# Round by Round: A Nanobody for Nucleoside 2-Deoxyribosyltransferase

Target, nucleoside 2-deoxyribosyltransferase: MERSMILYLSGPITGVDNYQEIFRTARGRLAAMGYKVINPAEMIGVLHEGASYEDFLDIDLALLAKADVLVQLPDWEGSRGANRELGFALGTDKIVVSLDSLLGGGDDHGPAGDL

Starting nanobody, with residues numbered sequentially along the chain: QVQLVESGGGSVQPGGSLRLSCVVSGYTFIISSGGWFRQVPGKGLEWVSGIRVSDGSTYYADSVKGRFTISQDNAKNTVYLQMNSLKPEDTAMYYCAAQVRDIVSGISPQYWGKGTQVTVSS

Co-folded model of the target and the binder:
């Protein structure tokens, strides 16, 4: 089966005042490069005001399940949500790549040179 | 220790063909997914193609659809990229990524290769 690859943005939300702008900007840049992108930050307003962390988690994992690639936003290492999404991606055969690598942050040495 | 080694790069004239190979060594478990990325100096890493082995799904960037074919052979622990009708804009360092199932952890960690150069010029 041949189809377009679908990207999912994974990164810090808790404690980040401008996370919606960060996710929206990342989606816009990737979309301009021709990628199809799921932005979970756009779903925050879909649930009622009393929605729990577990409610958002369920939605985010369902969105990630529909993607083929997990894209790691900056500062993901300290995010519990982003690390859980990484574990899910590795357990469900989704390729993982950093946003910086896709946008040109991986210098002339390529991904292996980021050490 | 799992290592990915790309091969099959080289120089070719426009319209030519190359076949890239990505061999997983050091451990013989199943490749669960594979992908190819490419990078031109000064630009970002561009996704090219991917394969999910569990259901046989293949994925292509619009710029390579119809010209490139990804495949895999688990008996040889190898992911392939057949590149036909090559163009100068396909010139790049090509990197393999693969997820390889780890029986101890039960998940498929991702590994990257060191890259193989493809040059398309007259």
């Amino acid at each position: 089966m041949e189809r377009s690859m679908i990207l999912y943005l994974s990164g810090p939300i808790t404690g980040v005042d401008n996370y919606q702008e960060i996710f929206r900007t990342a989606r816009g840049r990737l979309a301009a490069m021709g990628y199809k992108v799921i932005n979970p930050a756009e779903m925050i307003g879909v649930l009622h005001e009393g929605a729990s962390y577990e409610d958002f988690l369920d939605i985010d994992l369902a969105l990630l399940a529909k993607a083929d690639v997990l894209v790691q936003l900056p500062d993901w290492e300290g995010s519990r949500g982003a690390n859980r999404e990484l574990g899910f991606a590795l357990g469900t055969d989704k390729i993982v790549v950093s946003l910086d690598s896709l946008l040109g942050g991986g210098d002339d040495h390529g991904p292996a040179g980021d050490l | 220790q799992v290592q990915l080694v790309e091969s099959g790069g080289g120089s070719v004239q426009p319209g030519g063909s190359l076949r890239l190979s990505c061999v997983v060594s050091g451990y013989t478990f199943i490749i669960s997914s594979g992908g190819w990325f490419r990078q031109v100096p000064g630009k970002g890493l561009e996704w090219v193609s991917g394969i999910r082995v569990s259901d046989g799904s293949t994925y292509y960037a619009d710029s390579v659809k119809g010209r490139f074919t990804i495949s895999q052979d688990n008996a040889k622990n190898t992911v392939y990229l057949q590149m036909n009708s090559l163009k100068p804009e396909d010139t790049a360092m090509y990197y393999c990524a693969a997820q390889v199932r780890d029986i101890v952890s039960g998940i498929s960690p991702q590994y990257w290769g060191k890259g193989t150069q493809v040059t398309v010029s007259s």

Every structure and every effect described below is computed, resting on how a structure prediction model rates the interface, and nothing here has been measured in a laboratory.

## Q110V

Q: Gln110 sits in CDR3, the nanobody's third binding loop. What happens when the replacement Q110V puts a valine there?

A: The replacement is predicted to be deleterious, so the starting design remains the incumbent. In that design, Gln110 packs against the target's Ile95 and Val96, and its side chain hydrogen-bonds to the backbone of Val96. With Val110 the model gives no reliable placement, so no new contacts can be read. A likely reason is that valine's nonpolar side chain cannot make that hydrogen bond.

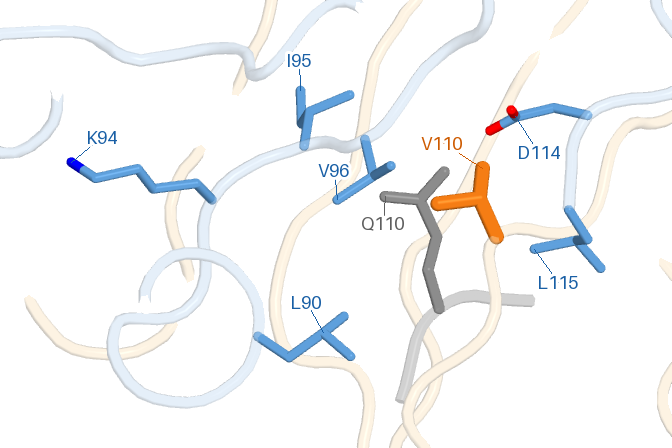
Close-up of Q110V, with the old side chain in gray, the new one in orange and target residues, including Ile95 and Val96, in blue. Throughout, dashed lines are the polar contacts of just the one model drawn; some don't hold up in repeat predictions, and the text doesn't count them.

## S32R and S108P

Q: This round makes two replacements at once: S32R in CDR1, the first binding loop, and S108P in CDR3. Where does the pair rank?

A: About level with the incumbent, which stays in place; the pair is predicted to be neutral. Ser32 hydrogen-bonds to the target's Asp93, while Arg32 packs on that residue and forms a salt bridge with it. Ser108 shares a backbone-to-backbone hydrogen bond with the target's Leu90, and Pro108 keeps only a slight contact there. Elsewhere, the binder's Ser54 gains a hydrogen bond to Asp93 and its Gln99 packs on Leu90. Perhaps a gain at 32 offsets a loss at 108, but the pair cannot be separated here.

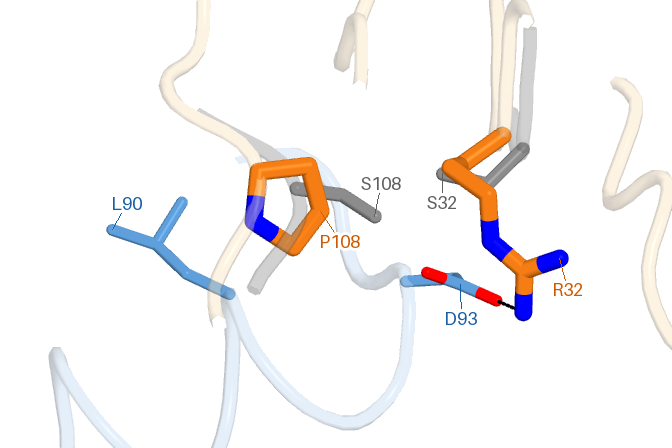
Close-up of S32R and S108P beside the target's Leu90 and Asp93.

## S33G, S57T and S108L

Q: Now three replacements go in together: S33G in CDR1, S57T in CDR2 (the second binding loop) and S108L in CDR3. Does the trio help?

A: Computed binding goes down, and the incumbent is kept. Before the change, Ser33 packs on the target's Asp93, Ser57 makes only a marginal contact with Met1 of the target, and Ser108 has its backbone hydrogen bond with Leu90. The new complex is too uncertain to show what replaces them. Glycine has no side chain to rest on Asp93, which may contribute, but nothing here isolates one replacement from the others.

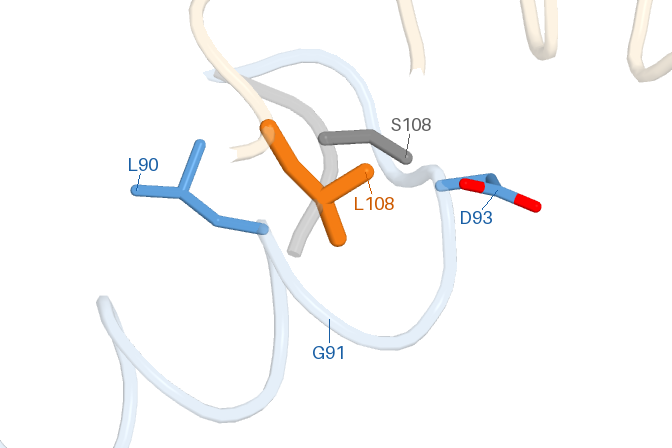
Close-up of S108L, with the target's Leu90, Gly91 and Asp93 drawn.

## I107M

Q: Ile107, also in CDR3, is nonpolar, and so is methionine. What does I107M do?

A: It is predicted to be neutral, and the incumbent does not change. Ile107 packs on the target's Leu90; the position of Met107 is not predicted with confidence, so whether it does the same is unknown. The similar nonpolar character of the two side chains may explain why so little shifts.

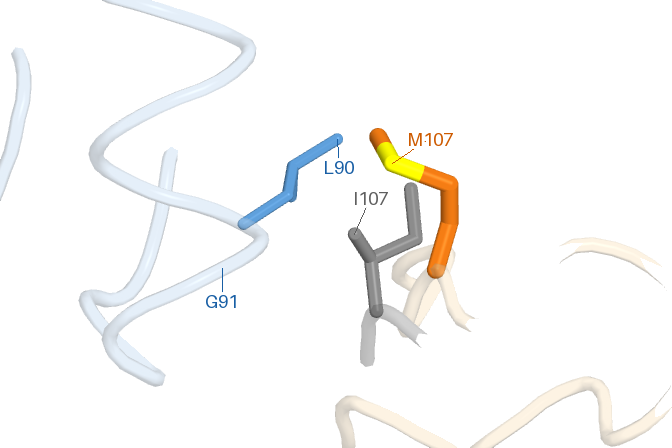
Close-up of I107M near the target's Leu90 and Gly91.

## R52L

Q: Arg52 in CDR2 carries a positive charge. What if R52L swaps it for an uncharged leucine?

A: The design ranks lower, and the incumbent stands. Arg52 forms a salt bridge with the target's Asp68 and packs on Asp93, although it also lies near two like charges, the target's Arg3 and Lys94. No dependable contacts can be read for Leu52. The probable cost is the salt bridge, since leucine has no charge to offer Asp68.

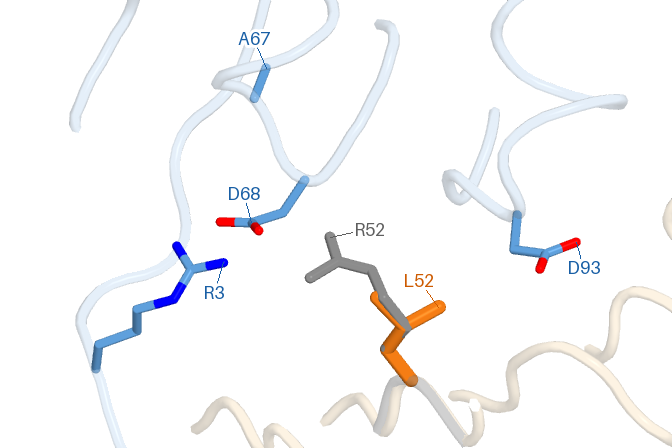
Close-up of R52L, with the target's Arg3, Ala67, Asp68 and Asp93 drawn.

## S32L, G34L and S57T

Q: Two leucines enter CDR1 through S32L and G34L, and S57T joins them in CDR2. How does this combination fare?

A: It is predicted to be deleterious, and the incumbent is retained. Ser32 had a hydrogen bond to the target's Asp93, whereas Gly34 and Ser57 had only faint contacts, with Ile95 and Met1 of the target respectively. The model is unsure of the new arrangement. Leucine at 32 cannot hydrogen-bond to Asp93 through its side chain, which may matter, though the three replacements are not tested apart.

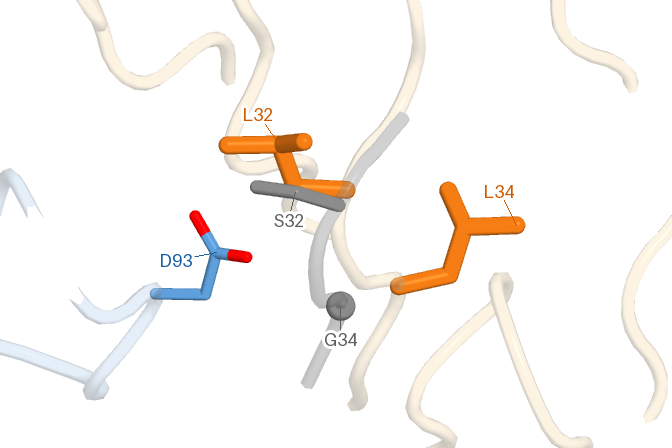
Close-up of S32L and G34L, with the target's Asp93 drawn.

## Y59H and Q99R

Q: Tyr59 is in CDR2 and Gln99 in CDR3. What follows from Y59H and Q99R together?

A: Computed binding drops, leaving the incumbent as it was. Tyr59 packs on the target's Arg3 and Asp68 and hydrogen-bonds to Asp68. Gln99 packs on Asp93 and Lys94, and its side chain hydrogen-bonds to the backbone of Lys94. Neither new residue is placed reliably. One plausible problem is that Arg99 brings a positive charge towards the positively charged Lys94, but the share owed to each replacement is unknown.

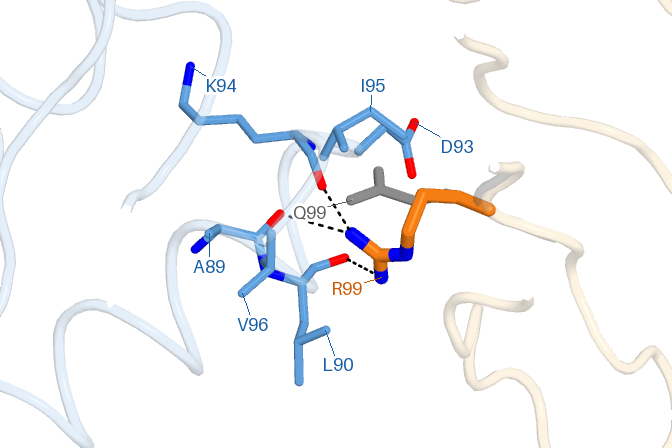
Close-up of Q99R, with target residues including Asp93 and Lys94 drawn.

## S33A

Q: Position 33 in CDR1 returns, this time alone. What does S33A do?

A: It ranks higher, and the design with Ala33 becomes the new incumbent. The contacts do not explain why: Ser33 packs on the target's Asp93, and so does Ala33. The step is a plain one in the predictions, but its cause remains open.

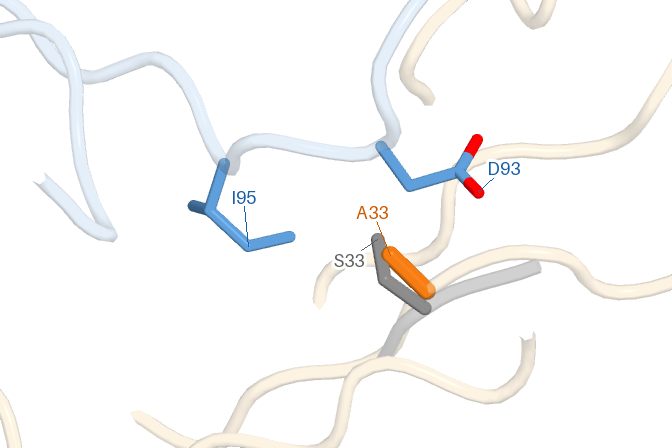
Close-up of S33A beside the target's Asp93 and Ile95.

## R52L, Y59R and Q110V

Q: Starting from the Ala33 design, this round combines R52L and Y59R in CDR2 with Q110V in CDR3. Where does it land?

A: Far below the incumbent, which is kept; the trio is predicted to be strongly deleterious. Arg52 had its salt bridge with the target's Asp68, Tyr59 packed on Arg3, Met5 and Asp68 and hydrogen-bonded to Arg3 and Asp68, and Gln110 held the backbone of Val96. None of the new side chains has a trustworthy position. R52L and Q110V each ranked lower alone in the starting design, so Y59R cannot be singled out, although a second arginine near the target's Arg3 looks unfavorable on charge.

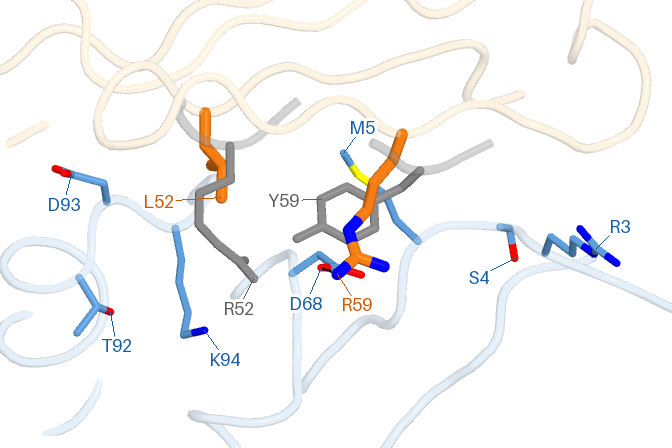
Close-up of Y59R and R52L, with target residues including Arg3, Met5, Asp68 and Asp93 drawn.

## G50F, Q99N and S108Q

Q: Three replacements again: G50F in CDR2, with Q99N and S108Q in CDR3. What is the result?

A: Computed binding goes up, and this design is the new incumbent. Gly50 had no steady contact with the target, while Phe50 packs on Met5 and Ile95. Asn99 keeps its side-chain hydrogen bond to the backbone of Lys94, without the former packing on Asp93 and Ile95. At 108, the backbone hydrogen bond with Leu90 gives way to slight contacts with Leu90 and Gly91. The binder's Leu45 also gains packing on Leu102, while Phe37 loses Val97, Thr58 its backbone bond with Arg3, and Tyr59 its hydrogen bond to Asp68. The added nonpolar contact at 50 may help, but the credit belongs to the group.

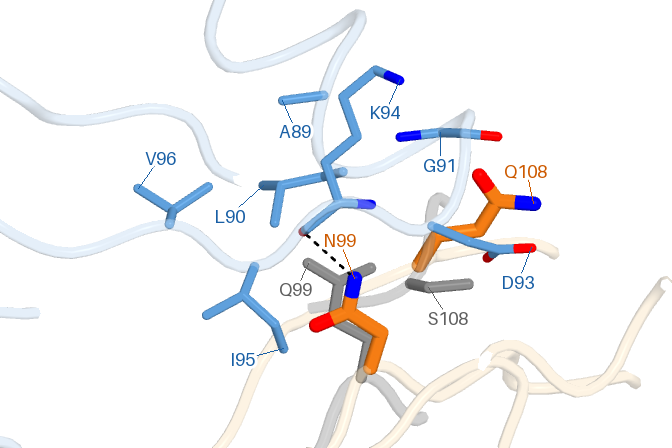
Close-up of Q99N and S108Q, with target residues including Leu90, Gly91 and Lys94 drawn.

## R52I

Q: Leucine has been tried at 52. Does another uncharged side chain, through R52I, behave differently?

A: No: it ranks far lower, and the incumbent stays. Arg52 still has its salt bridge with the target's Asp68 and its packing on Asp93, with Arg3 close by. Ile52 has no confidently predicted contacts. As with leucine, the missing positive charge is the likeliest reason.

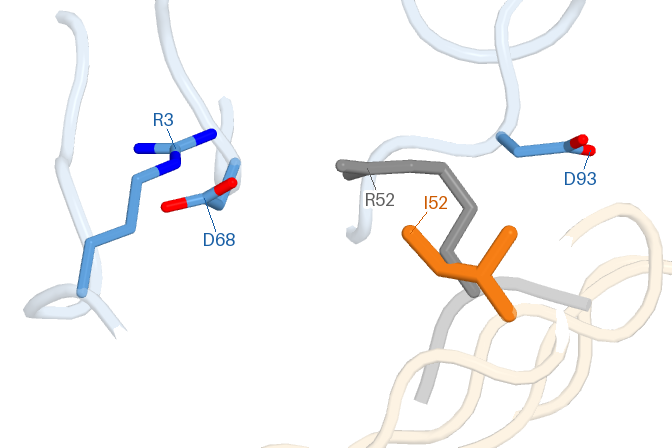
Close-up of R52I, with the target's Arg3, Asp68 and Asp93 drawn.

## S32R

Q: Arginine at 32 was seen earlier beside a proline at 108. What does S32R do by itself in the current incumbent?

A: It is predicted to be strongly beneficial, and the Arg32 design takes over as incumbent. The hydrogen bond from Ser32 to the target's Asp93 becomes a salt bridge, with packing on the same residue. Nearby, the binder's Ala33 now packs on Ile95, and Tyr59 on Ser4 and Met5. Pairing a positive charge with Asp93's negative one probably accounts for much of the gain.

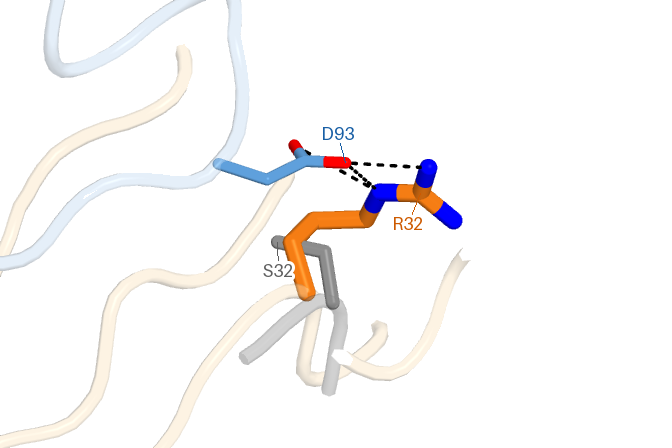
Close-up of S32R beside the target's Asp93.

## N99K

Q: Asn99 is polar but uncharged. What if N99K gives this CDR3 position a positive charge?

A: Computed binding falls sharply, so the incumbent is unchanged. The side chain of Asn99 hydrogen-bonds to the backbone of the target's Leu90 and Lys94. Lys99 cannot be placed with any certainty. Repulsion between it and the target's Lys94 is a reasonable explanation.

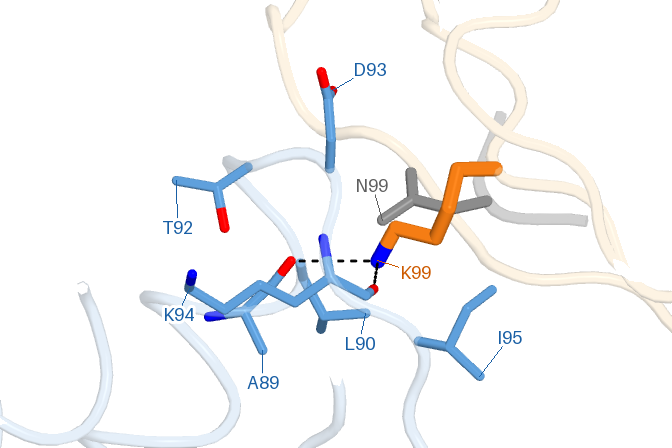
Close-up of N99K, with target residues including Leu90, Asp93 and Lys94 drawn.

## N99A and Q110F

Q: Two polar CDR3 residues become nonpolar in this round, through N99A and Q110F. How does the design rank?

A: Far lower, and the incumbent holds. The nanobody also sits differently on the target, so contacts cannot be matched one for one. Asn99 gave hydrogen bonds to the backbone of Leu90 and Lys94; Ala99 has only weak contact with Ile95 and Val97. Gln110 packed on Ile95 and Val96 and bonded to Val96's backbone; Phe110 packs on Val97, Ser101 and Leu102. Losing the hydrogen-bonding side chains at both positions may be what hurts, with the shares unresolved.

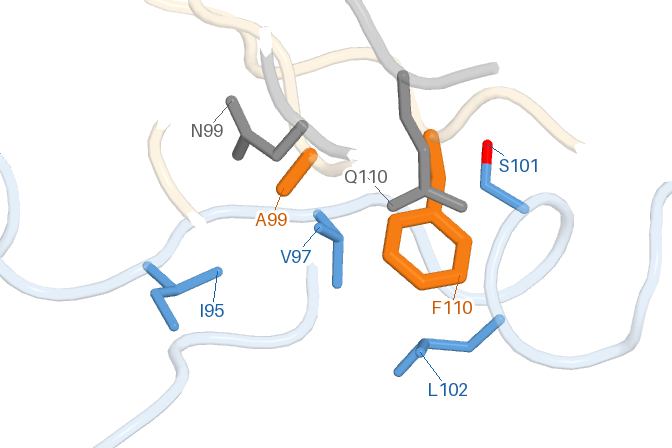
Close-up of N99A and Q110F, with the old binder laid onto the new pose and the target's Ile95, Val97, Ser101 and Leu102 drawn.

## D102S

Q: Asp102 is another CDR3 residue. Does D102S, which removes its negative charge, matter?

A: Hardly; it is predicted to be neutral, and the incumbent carries on. Neither Asp102 nor Ser102 has a steady contact with the target, which probably explains the small effect. The one recorded difference is elsewhere: the binder's Gln108 no longer packs on Leu90.

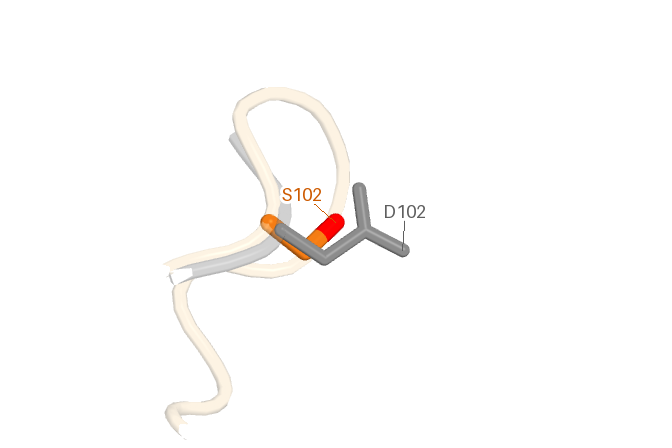
Close-up of D102S, with no target residue close enough to be drawn.

## F50I and P109G

Q: Phe50 came in with an earlier group. What happens when F50I trims it, alongside P109G in CDR3?

A: The pair is predicted to be beneficial, and it gives a new incumbent. Phe50 packs on the target's Asp68 and Ile95; Ile50 keeps the Ile95 contact alone. Position 109 touches Leu90 only lightly before and after, adding a slight contact with Leu115 as glycine. The binder's Tyr59 gains a hydrogen bond to Asp68, while its Ala97 stops packing on Ile95. Isoleucine may suit its nonpolar neighbor Ile95 well, but the two replacements are never tested separately.

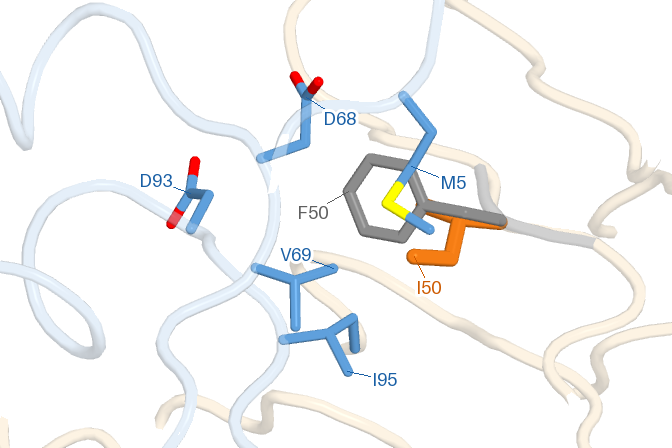
Close-up of F50I, with target residues including Asp68 and Ile95 drawn.

## G35L

Q: Gly35 lies at the end of CDR1. Is there room for the larger side chain of G35L?

A: The predictions suggest not: the design ranks far lower, and the incumbent remains. Gly35 has just a slight contact with the target's Ile95, and Leu35 has no dependable pose. Leucine's extra bulk is the simplest explanation.

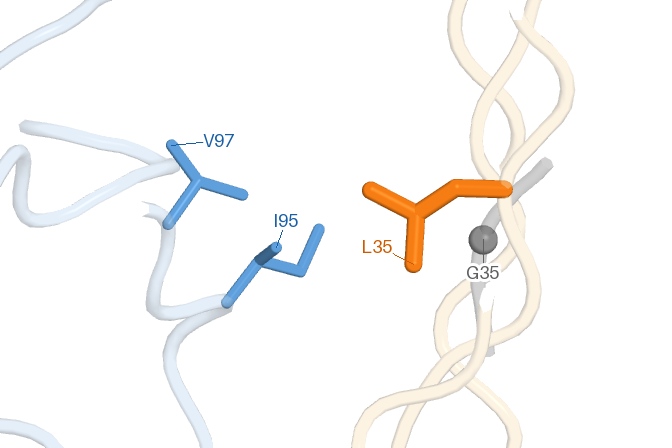
Close-up of G35L, with the target's Ile95 and Val97 drawn.

## N99Q, Q108P and Q110I

Q: Three CDR3 positions change together, through N99Q, Q108P and Q110I. What comes of it?

A: Computed binding goes down by a large margin, and the incumbent is kept. Gln99 still hydrogen-bonds to the backbone of the target's Leu90 and Lys94, and adds Ala89. Pro108 packs on Leu90 but loses Gln108's hydrogen bonds to Asp93 and to Leu90's backbone. Ile110 packs on Leu90, Ile95 and Val96 without the bond to Val96's backbone or the backbone pairing with Leu115. The binder's Leu45 gains contacts with Tyr35 and Leu102, while Tyr59 loses Ser4, Met5 and its bond to Asp68. The lost hydrogen bonds at 108 and 110 may outweigh the added packing, though the trio is not separated.

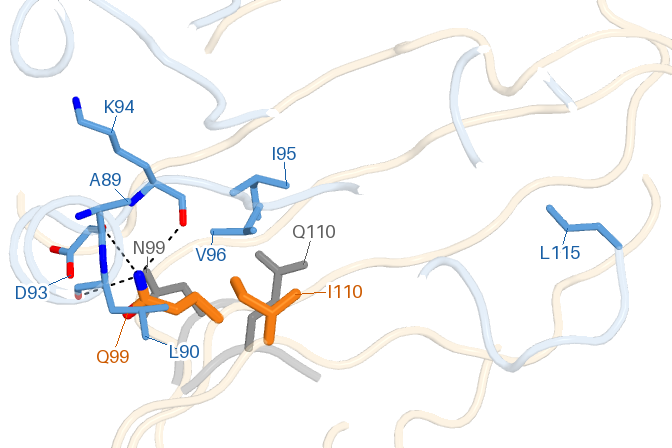
Close-up of N99Q and Q110I, with target residues including Leu90, Lys94, Val96 and Leu115 drawn.

## G34S and Q110R

Q: Last, G34S in CDR1 is joined by Q110R in CDR3. Does a long, charged side chain work at 110?

A: The pair is predicted to be strongly deleterious, so the incumbent stays. Ser34 touches the target's Ile95 as lightly as Gly34 did. Arg110 hydrogen-bonds to Gln72 and packs on Val96, but gives up Ile95, the bond to Val96's backbone and the backbone pairing with Leu115. The binder's Asn99 gains packing on Leu90, while Tyr95 loses the target's Gly110, and Tyr111 and Trp112 lose Asp114. Arginine's size and charge may suit this mostly nonpolar spot poorly, though G34S is not ruled out as a contributor.

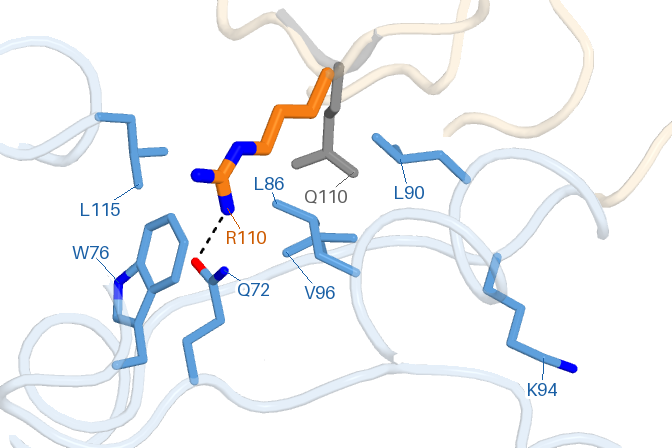
Close-up of Q110R, with target residues including Gln72, Val96 and Leu115 drawn.

## The best design

The overall best is the incumbent from the F50I and P109G round. It carries S32R, S33A, G50I, Q99N, S108Q and P109G relative to the start, and is predicted to rank far higher: QVQLVESGGGSVQPGGSLRLSCVVSGYTFIIRAGGWFRQVPGKGLEWVSIIRVSDGSTYYADSVKGRFTISQDNAKNTVYLQMNSLKPEDTAMYYCAANVRDIVSGIQGQYWGKGTQVTVSS

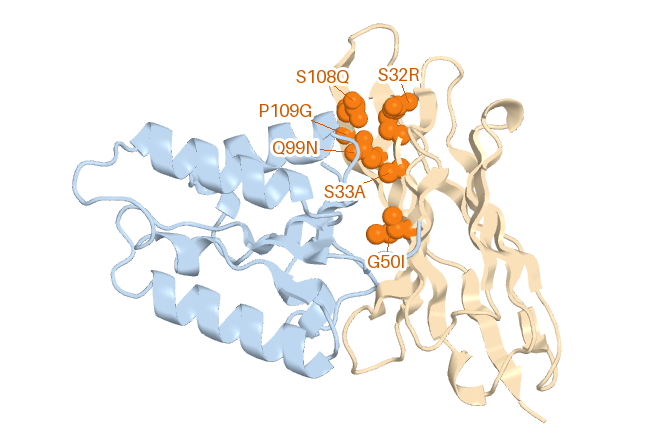
The whole final complex, with the target in pale blue, the binder in pale orange and the side chains that differ from the start as orange spheres.

## What this target wants from a binder

The predictions favor positive charge facing the target's two acidic residues. Arg32 pairs with Asp93 and Arg52 with Asp68; uncharged leucine and isoleucine at 52 both rank lower. Tyr59 supports the same area, though its replacements were tried only in company.

At binder position 99, a short, uncharged polar side chain that reaches the backbone of Leu90 and Lys94 looks best. Lysine there is strongly unfavorable, and arginine fell in a pair. Gln110 should stay: valine alone ranks lower, and phenylalanine, isoleucine and arginine all appear in losing combinations. Gln108 contributes hydrogen bonds in the final model, but its own worth is untested.

Around Ile95, small or nonpolar side chains are favored. Alanine at 33 helps by itself, for reasons the contacts do not show, and isoleucine at 50 arrives in a successful pair. Gly35 should not become leucine, and Gly34 is best left alone, with less certainty. Positions 102 and 107 tolerate the one replacement each received.

What to avoid, then, is added positive charge near Lys94, lost charge opposite Asp68, and nonpolar side chains where Gln110 holds the target's backbone.